Side-chain substitutions in a minibinder against a YceI-like protein

The binder covered a surface formed mainly by two loops of the target, a lipid/polyisoprenoid-binding YceI-like domain-containing protein from Flavobacteriales. The loops presented isoleucine, leucine and methionine side chains, bordered by histidines, a tryptophan and a polar helix. All structures and binding effects were computed, and none was measured.

Target sequence: MKNTILIFLFLISPLINCFSQDTVQWMLNSEKSLIEYKAKHILHQWTGTNKSVKGVFFLNNNESKIAIAANIADFDTGISNRDSNTIRVLDALNYPQVKFYSDQIVISEKSISFDGELDFHGIKINKKVESSFVKDGESIIIEGVFSVVLTDFEIKLPSLMLKKMEDFADISYKLVFNNL

Starting binder, 65 residues: MLENMSPDELYLQSQPQWKEVFEKIDELGFKSQKEFIKYLEKNPDDKKYADEIQALVDKNGIEFQ

The predicted pose of the binder on its target:
């Protein structure tokens, strides 16, 4: 009777490995995460903030992967007319999301480097991104900045007072991941 | 001046929502919208005039085109 119970525990070993595979998957916590963009015109600069970011981080020795997605419509500048114009300029009906994917990840003591693909406005561009990296108990926190050239994504730059906006956006992010 | 305005500038000046903006640019001492933009390009740290014009752009519901 007692030995039979121990044998069943060893037979469940594949299921325990299945649970361990689940602990390698780190889910983005949307409530603690954000992506911001800063855009500029000669008159004014503005910030759009997205707090509805989704993602997953598969933390593994040599095979770590990350996938991040955010809806264009979820960026908020605090001005509804500007948010509506952004949807039109970015053609968000046809290209509703910005996405980043990487399977080439280098983790150091306090930093993480991604060599990945940014998918924006129906255009995919390779992007190398360096971020801070903090792993604390049940959380991973990744923070960083980078810039994009908007016309590289075939975006038609809008004008105000017959002056186009600047051909870049500065991106900042805080990505909080939880195990499970 | 008309001699200092492009056709595109004349079109904007004819739009009611732009009236206050162009009046303010003239009050600030600029002969045209183009001259004002050139001033801002040469003086990137001078935010006062840009902020005053942006406030009128916002007040009048003027958006990017």
């Amino acid at each position: 009777m007692k030995n039979t119970i121990l044998i069943f525990l060893f037979l469940i070993s594949p299921l325990i490995n299945c649970f361990s595979q689940d602990t390698v998957q780190w889910m983005l916590n949307s409530e603690k995460s954000l992506i911001e963009y800063k855009a500029k015109h000669i008159l004014h600069q503005w910030t759009g903030t997205n707090k509805s970011v989704k993602g997953v981080f598969f933390l593994n020795n040599n095979e770590s992967k990350i996938a991040i997605a955010a809806n264009i419509a979820d960026f908020d500048t605090g001005i509804s007319n500007r948010d509506s114009n952004t949807i039109r300029v970015l053609d968000a009906l046809n290209y509703p999301q910005v996405k980043f994917y990487s399977d080439q990840i280098v983790i150091s003591e306090k930093s993480i480097s991604f060599d990945g693909e940014l998918d924006f406005h129906g255009i995919k561009i390779n992007k190398k991104v360096e971020s801070s990296f903090v792993k604390d108990g049940e959380s991973i926190i990744i923070e960083g900045v980078f810039s994009v050239v908007l016309t590289d994504f075939e975006i038609k730059l809008p004008s105000l007072m017959l002056k186009k906006m600047e051909d870049f956006a500065d991106i900042s992010y805080k990505l909080v991941f939880n195990n499970l | 001046m008309l001699e200092n305005m492009s056709p595109d500038e004349l079109y904007l000046q004819s739009q009611p929502q732009w009236k206050e903006v162009f009046e303010k640019i003239d009050e600030l001492g600029f002969k045209s919208q183009k001259e004002f933009i050139k001033y801002l390009e040469k003086n990137p740290d001078d935010k006062k005039y840009a902020d005053e014009i942006q406030a009128l752009v916002d007040k009048n519901g003027i958006e990017f085109q």

Each candidate was compared with the parent sequence, the best design up to that point. Residues belong to the binder unless marked as the target's.

The first candidate combined L40R, E41A and D58E. L40 had packed against target I42, E41 had formed a salt bridge with target K163, and D58 had grazed target R82. Predicted affinity fell sharply, and no reliable binding pose emerged. Placing a charge beside a hydrophobic residue and removing an ion pair were both plausible causes.

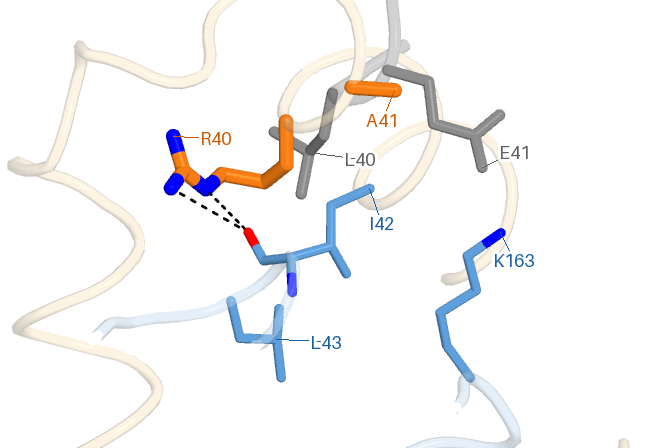
L40R and E41A near target I42, L43 and K163, with old side chains gray, new ones orange and target residues blue. Here and below, any dashes link polar atoms that lie close in one sampled model; a bond that most other predictions lack is treated as absent in the text.

E9S, V21I and L40I came next. E9 had rested on target L162, V21 had brushed target M161, and L40 had covered target I42. The calculation strongly disfavored this candidate and could not place it with confidence. Isoleucine kept position 40 hydrophobic, so shape may have mattered there, although the other substitutions could equally have been responsible.

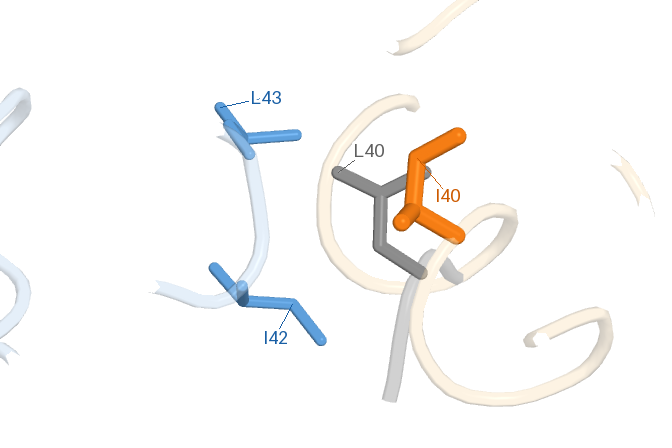
L40I beside target I42 and L43.

K47R was paired with F64Y. K47 had made no persistent contact, while F64, in the binder's tail, had lain against target H41, W46, P158, S159 and L160. The modelled interaction became stronger, and this candidate became the parent sequence. R47 hydrogen-bonded to the backbone of target I42 and L43, probably helped by the reach and multiple donors of its guanidinium group. Y64 kept the ring's packing and gained a backbone hydrogen bond to target R88. Either substitution could have supplied the gain.

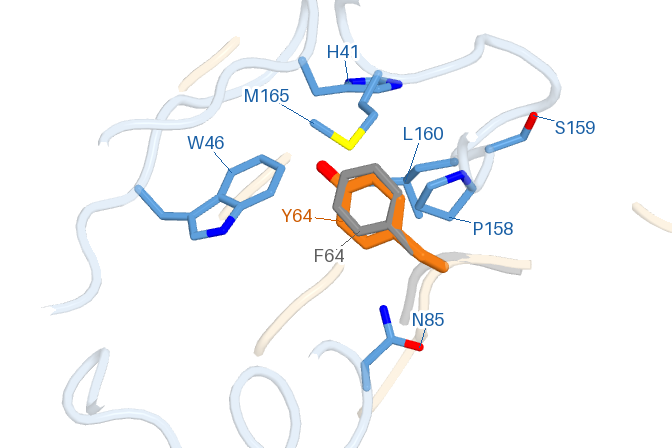
F64Y among target H41, W46, N85, P158, S159, L160 and M165.

E9K, R47Q and A50G altered, respectively, the contact with target L162, the new bonds to the target I42 and L43 backbone, and a methyl group resting on target L43. They were predicted to be deleterious. K9 lost steady contact, Q47 and G50 only skimmed the target, and D8 and L12 disengaged. New polar contacts from D51 to target H44 and from D58 to target R82 apparently did not compensate for the looser hold on both loops.

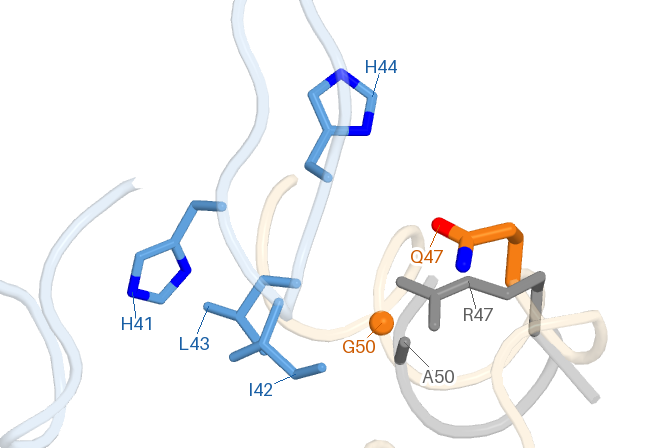
R47Q and A50G near target H41, I42, L43 and H44.

Another candidate carried Y11K, L12Q and W18Y. Y11 had no stable target contact, L12 had packed against target M161 and L162, and W18 against target L160 and M161. Predicted affinity rose, and all three substitutions joined the parent sequence. K11 stayed off the interface, Q12 retained target L162, and Y18 retained target M161. V21 and V57 now also packed against that methionine, while I25 drew back. The smaller side chains may have let it settle differently, but the contacts did not clearly explain the gain.

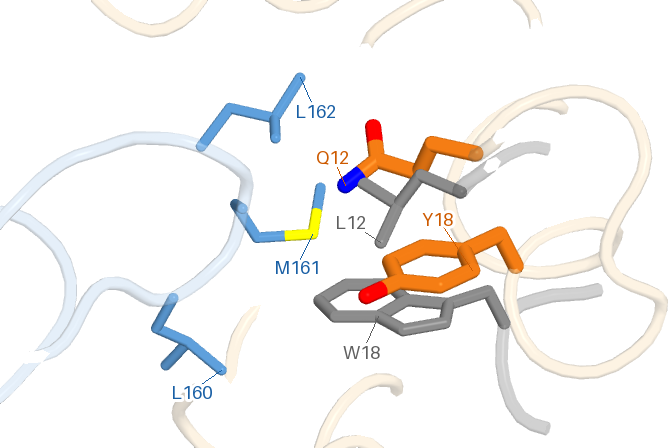
L12Q and W18Y near target L160, M161 and L162.

F22R and Y64I replaced two aromatic residues. F22 had lightly touched target M161. In this parent, Y64 had added packing and a hydrogen bond with target H44 to its other ring contacts. The pair was expected to hurt binding. I64 reached target M165 and made a backbone hydrogen bond to target N85 but lost target H44, while R22, Y18 and V57 lacked steady contact with target M161. An aliphatic side chain probably could not replace tyrosine's ring and hydroxyl, though F22R may have contributed.

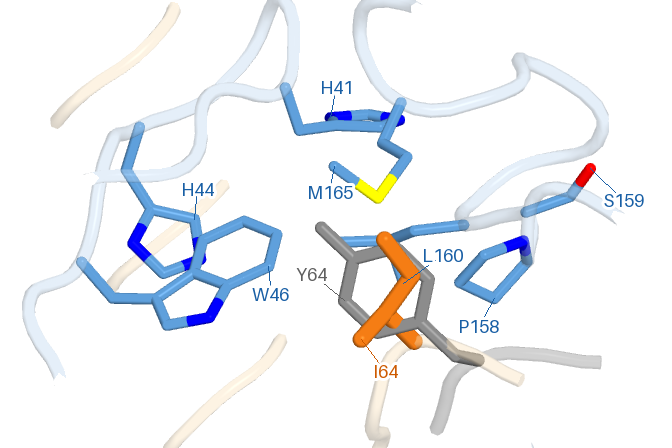
Y64I among target H41, H44, W46, P158, S159, L160 and M165.

A50V, E63N and Q65V were evaluated together. A50 had sat against target L43, E63 had marginal contacts including target N81 and N85, and Q65 had shared a backbone-to-backbone hydrogen bond with target S159. The combination was predicted to be highly deleterious and yielded no dependable pose. Valine may have been too bulky at position 50, or the tail may have been disturbed.

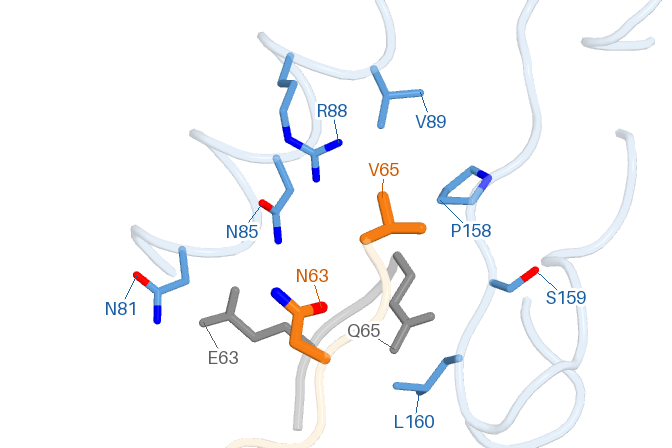
Q65V and E63N, overlaid on the parent's pose, near target N81, N85, R88, V89, P158, S159 and L160.

In the candidate with E9K, Q12F and A50Y, the first two positions had contacted target L162 and the third target L43. The modelled interaction weakened greatly, leaving the binder's placement uncertain. A tyrosine ring might not have fitted where a methyl group had been, but the changes beside target L162 confounded that reading.

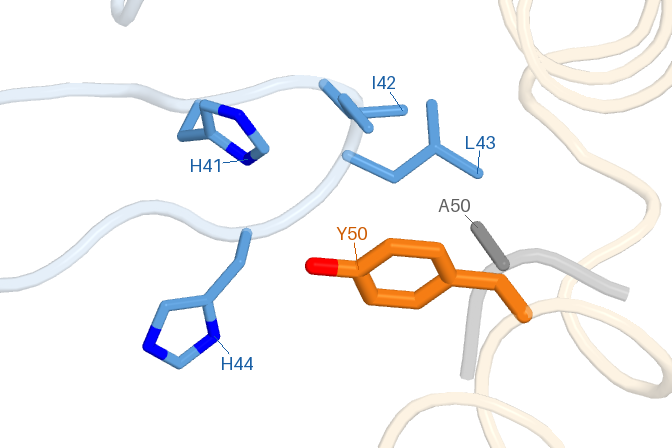
A50Y near target H41, I42, L43 and H44.

Q12R, A50M and Q54V changed residues that had packed against target L162, L43 and H44, respectively. The calculation disfavored them by a wide margin. R12 and M50 kept their partners, V54 shifted to target L43, and D58 hydrogen-bonded to target H44. However, F36 and I53 lost target L43, and V57 lost target M161. The longer methionine may have displaced its neighbors from the leucine they had shared.

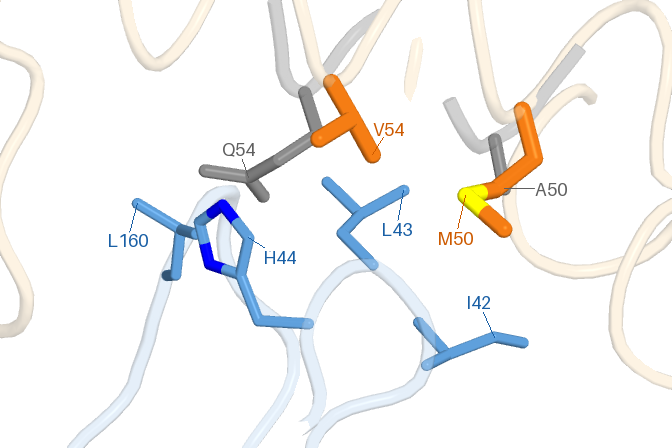
Q54V and A50M near target I42, L43, H44 and L160.

E63G and Q65Y flanked the tail's tyrosine. E63 had been only loosely engaged, whereas Q65 had bonded to the backbone of target S159. Predicted affinity dropped steeply. G63 made no lasting contact and Y65 lost the backbone bond. Target M161 also lost packing from Y18 and V57 and its hydrogen bond from Q33. A flexible glycine or a bulky terminal ring may have unsettled the tail and, with it, the hold on the whole loop.

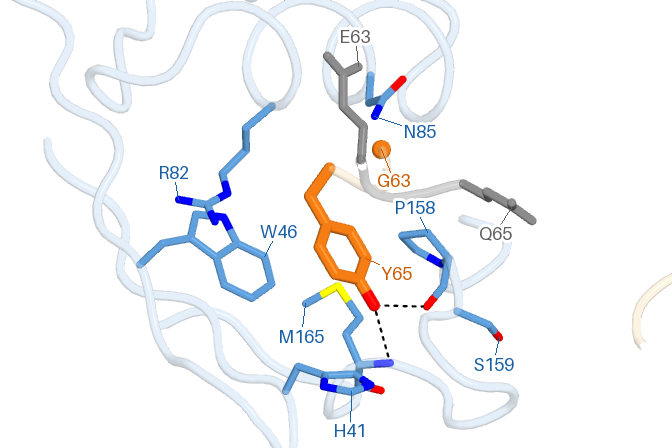
Q65Y and E63G, with the parent overlaid on the new pose, near target H41, W46, R82, N85, P158, S159 and M165.

Q12I, I25V and Q65S followed. Q12 had lain against target L162, I25 at the fringe of target M161, and Q65 along the backbone of target S159. This set was expected to hurt. I12 kept its contact and S65 kept the hydrogen bond, which did not require a glutamine side chain. V25 and V57 had no steady contact with target M161, suggesting that thinner packing there was the cost.

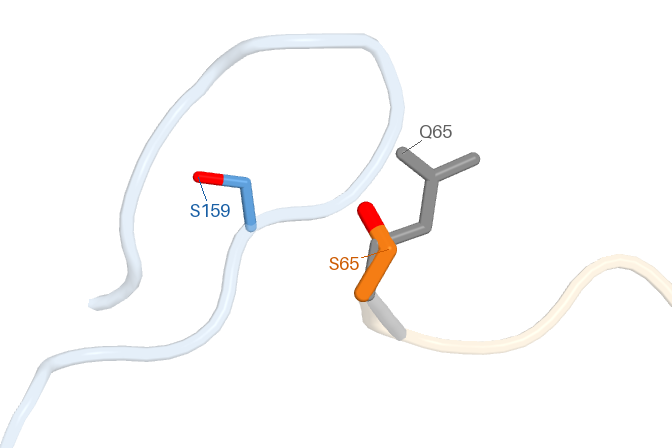
Q65S beside target S159.

L2I, V57I and Y64L formed another candidate. L2 had no regular target contact, V57 had touched target L160 and M161, and Y64 had spanned both loops and bonded to target H44. The modelled interaction became weaker. I57 exchanged target M161 for target L43, and Q33 lost its hydrogen bond, although E63 gained a salt bridge with target R82. Like isoleucine, L64 reached target M165 and N85 but gave up target H44, supporting an inferred preference for tyrosine.

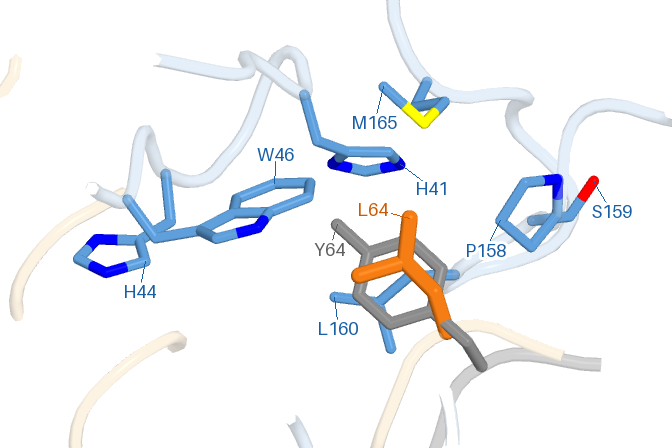
Y64L among target H41, H44, W46, P158, S159, L160 and M165.

A50R was combined with I62T. A50 had packed against target L43, and I62 had just reached target L160. The pair was strongly disfavored by the calculation, with no trustworthy pose. A long, charged side chain probably suited the tight hydrophobic site poorly. Every larger residue tried at position 50 had accompanied a large predicted loss, though never as a lone substitution.

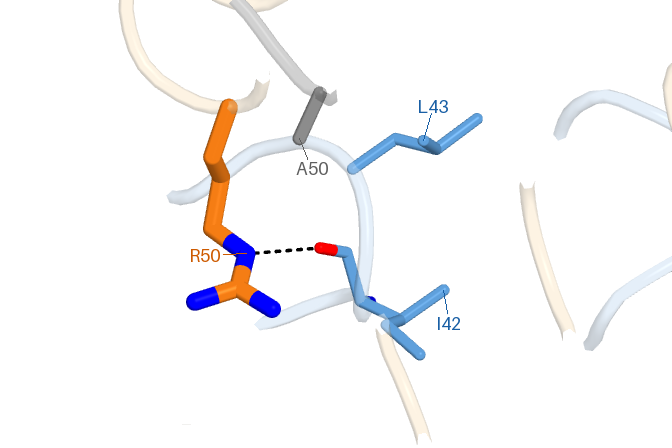
A50R beside target I42 and L43.

D8F and E9Q neutralized two acidic residues that had both rested on target L162. Predicted affinity declined. Q9 preserved its contact and E63 gained a hydrogen bond to target N85, but F8 no longer engaged the target. The added hydrophobic ring thus supplied no packing, and the lost negative charge may have mattered near this lysine-bearing target loop.

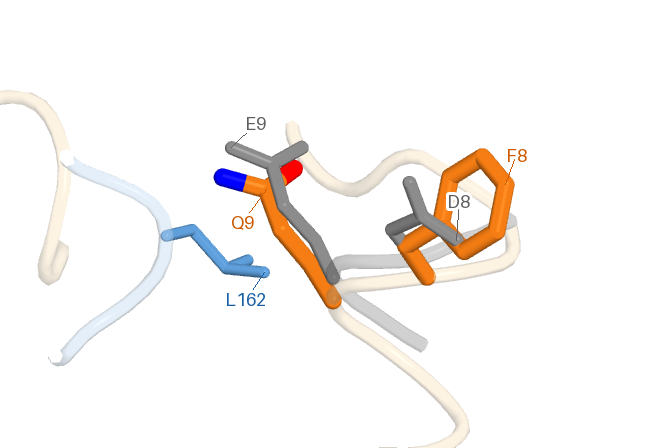
E9Q and D8F beside target L162.

E9S and I37K replaced residues that had packed against target L162 and K163, respectively. They were predicted to be markedly deleterious. S9 made only glancing contact. K37 packed against target M161 and hydrogen-bonded to its backbone, while Q33 lost its bond there and Y18 and V57 lost their packing. The new lysine may have been repelled by target K163 and disrupted the existing arrangement.

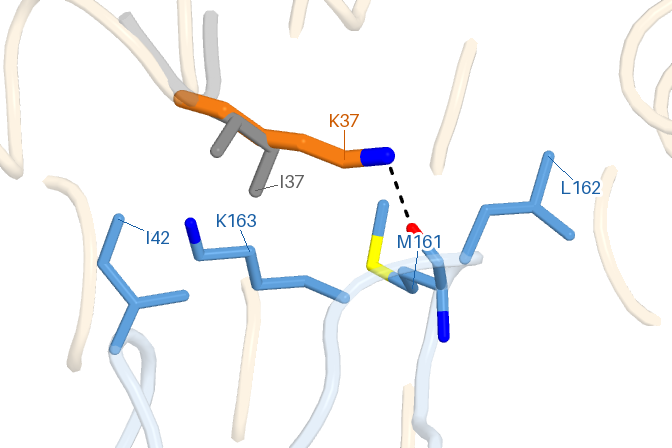
I37K near target I42, M161, L162 and K163.

The best design overall carried Y11K, L12Q, W18Y, K47R and F64Y. The calculation favored it greatly over the starting binder, and its interface was predicted with confidence.

Final binder: MLENMSPDELKQQSQPQYKEVFEKIDELGFKSQKEFIKYLEKNPDDRKYADEIQALVDKNGIEYQ

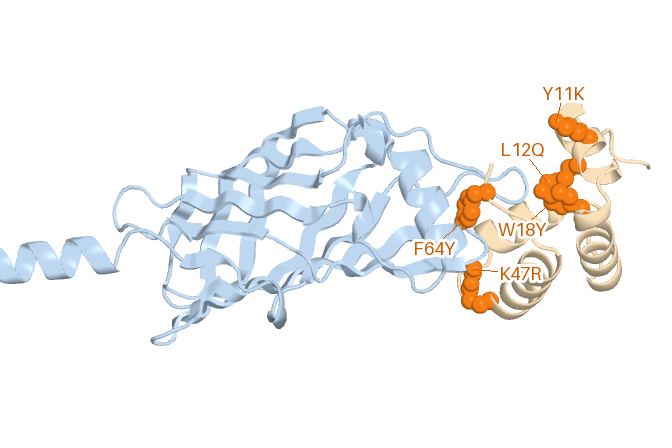
The final complex, with the target pale blue, the binder pale orange and side chains that differ from the start as orange spheres.

Taken together, the predictions favored a close fit around both target loops, although substitutions came in groups and individual preferences remained inferences. At target I42 and L43, they favored hydrophobic packing from F36, L40 and I53, a small alanine at position 50, and R47 bonding to the backbone, with Q54 against target H44. At target M161, they favored packing from Y18, V21 and V57 and a hydrogen bond from Q33. D8, E9 and Q12 covered target L162, while nonpolar I37 and acidic E41 complemented target K163. In the tail, the favored arrangement was a tyrosine at position 64, bridging the loops and bonding to target H44, with residue 65 paired to the backbone of target S159. The predictions argued against glycine or larger residues at position 50, aliphatic residues at 64, positive charge at 37 or 40, replacing E9, and changes that loosened the tail or the packing around target M161.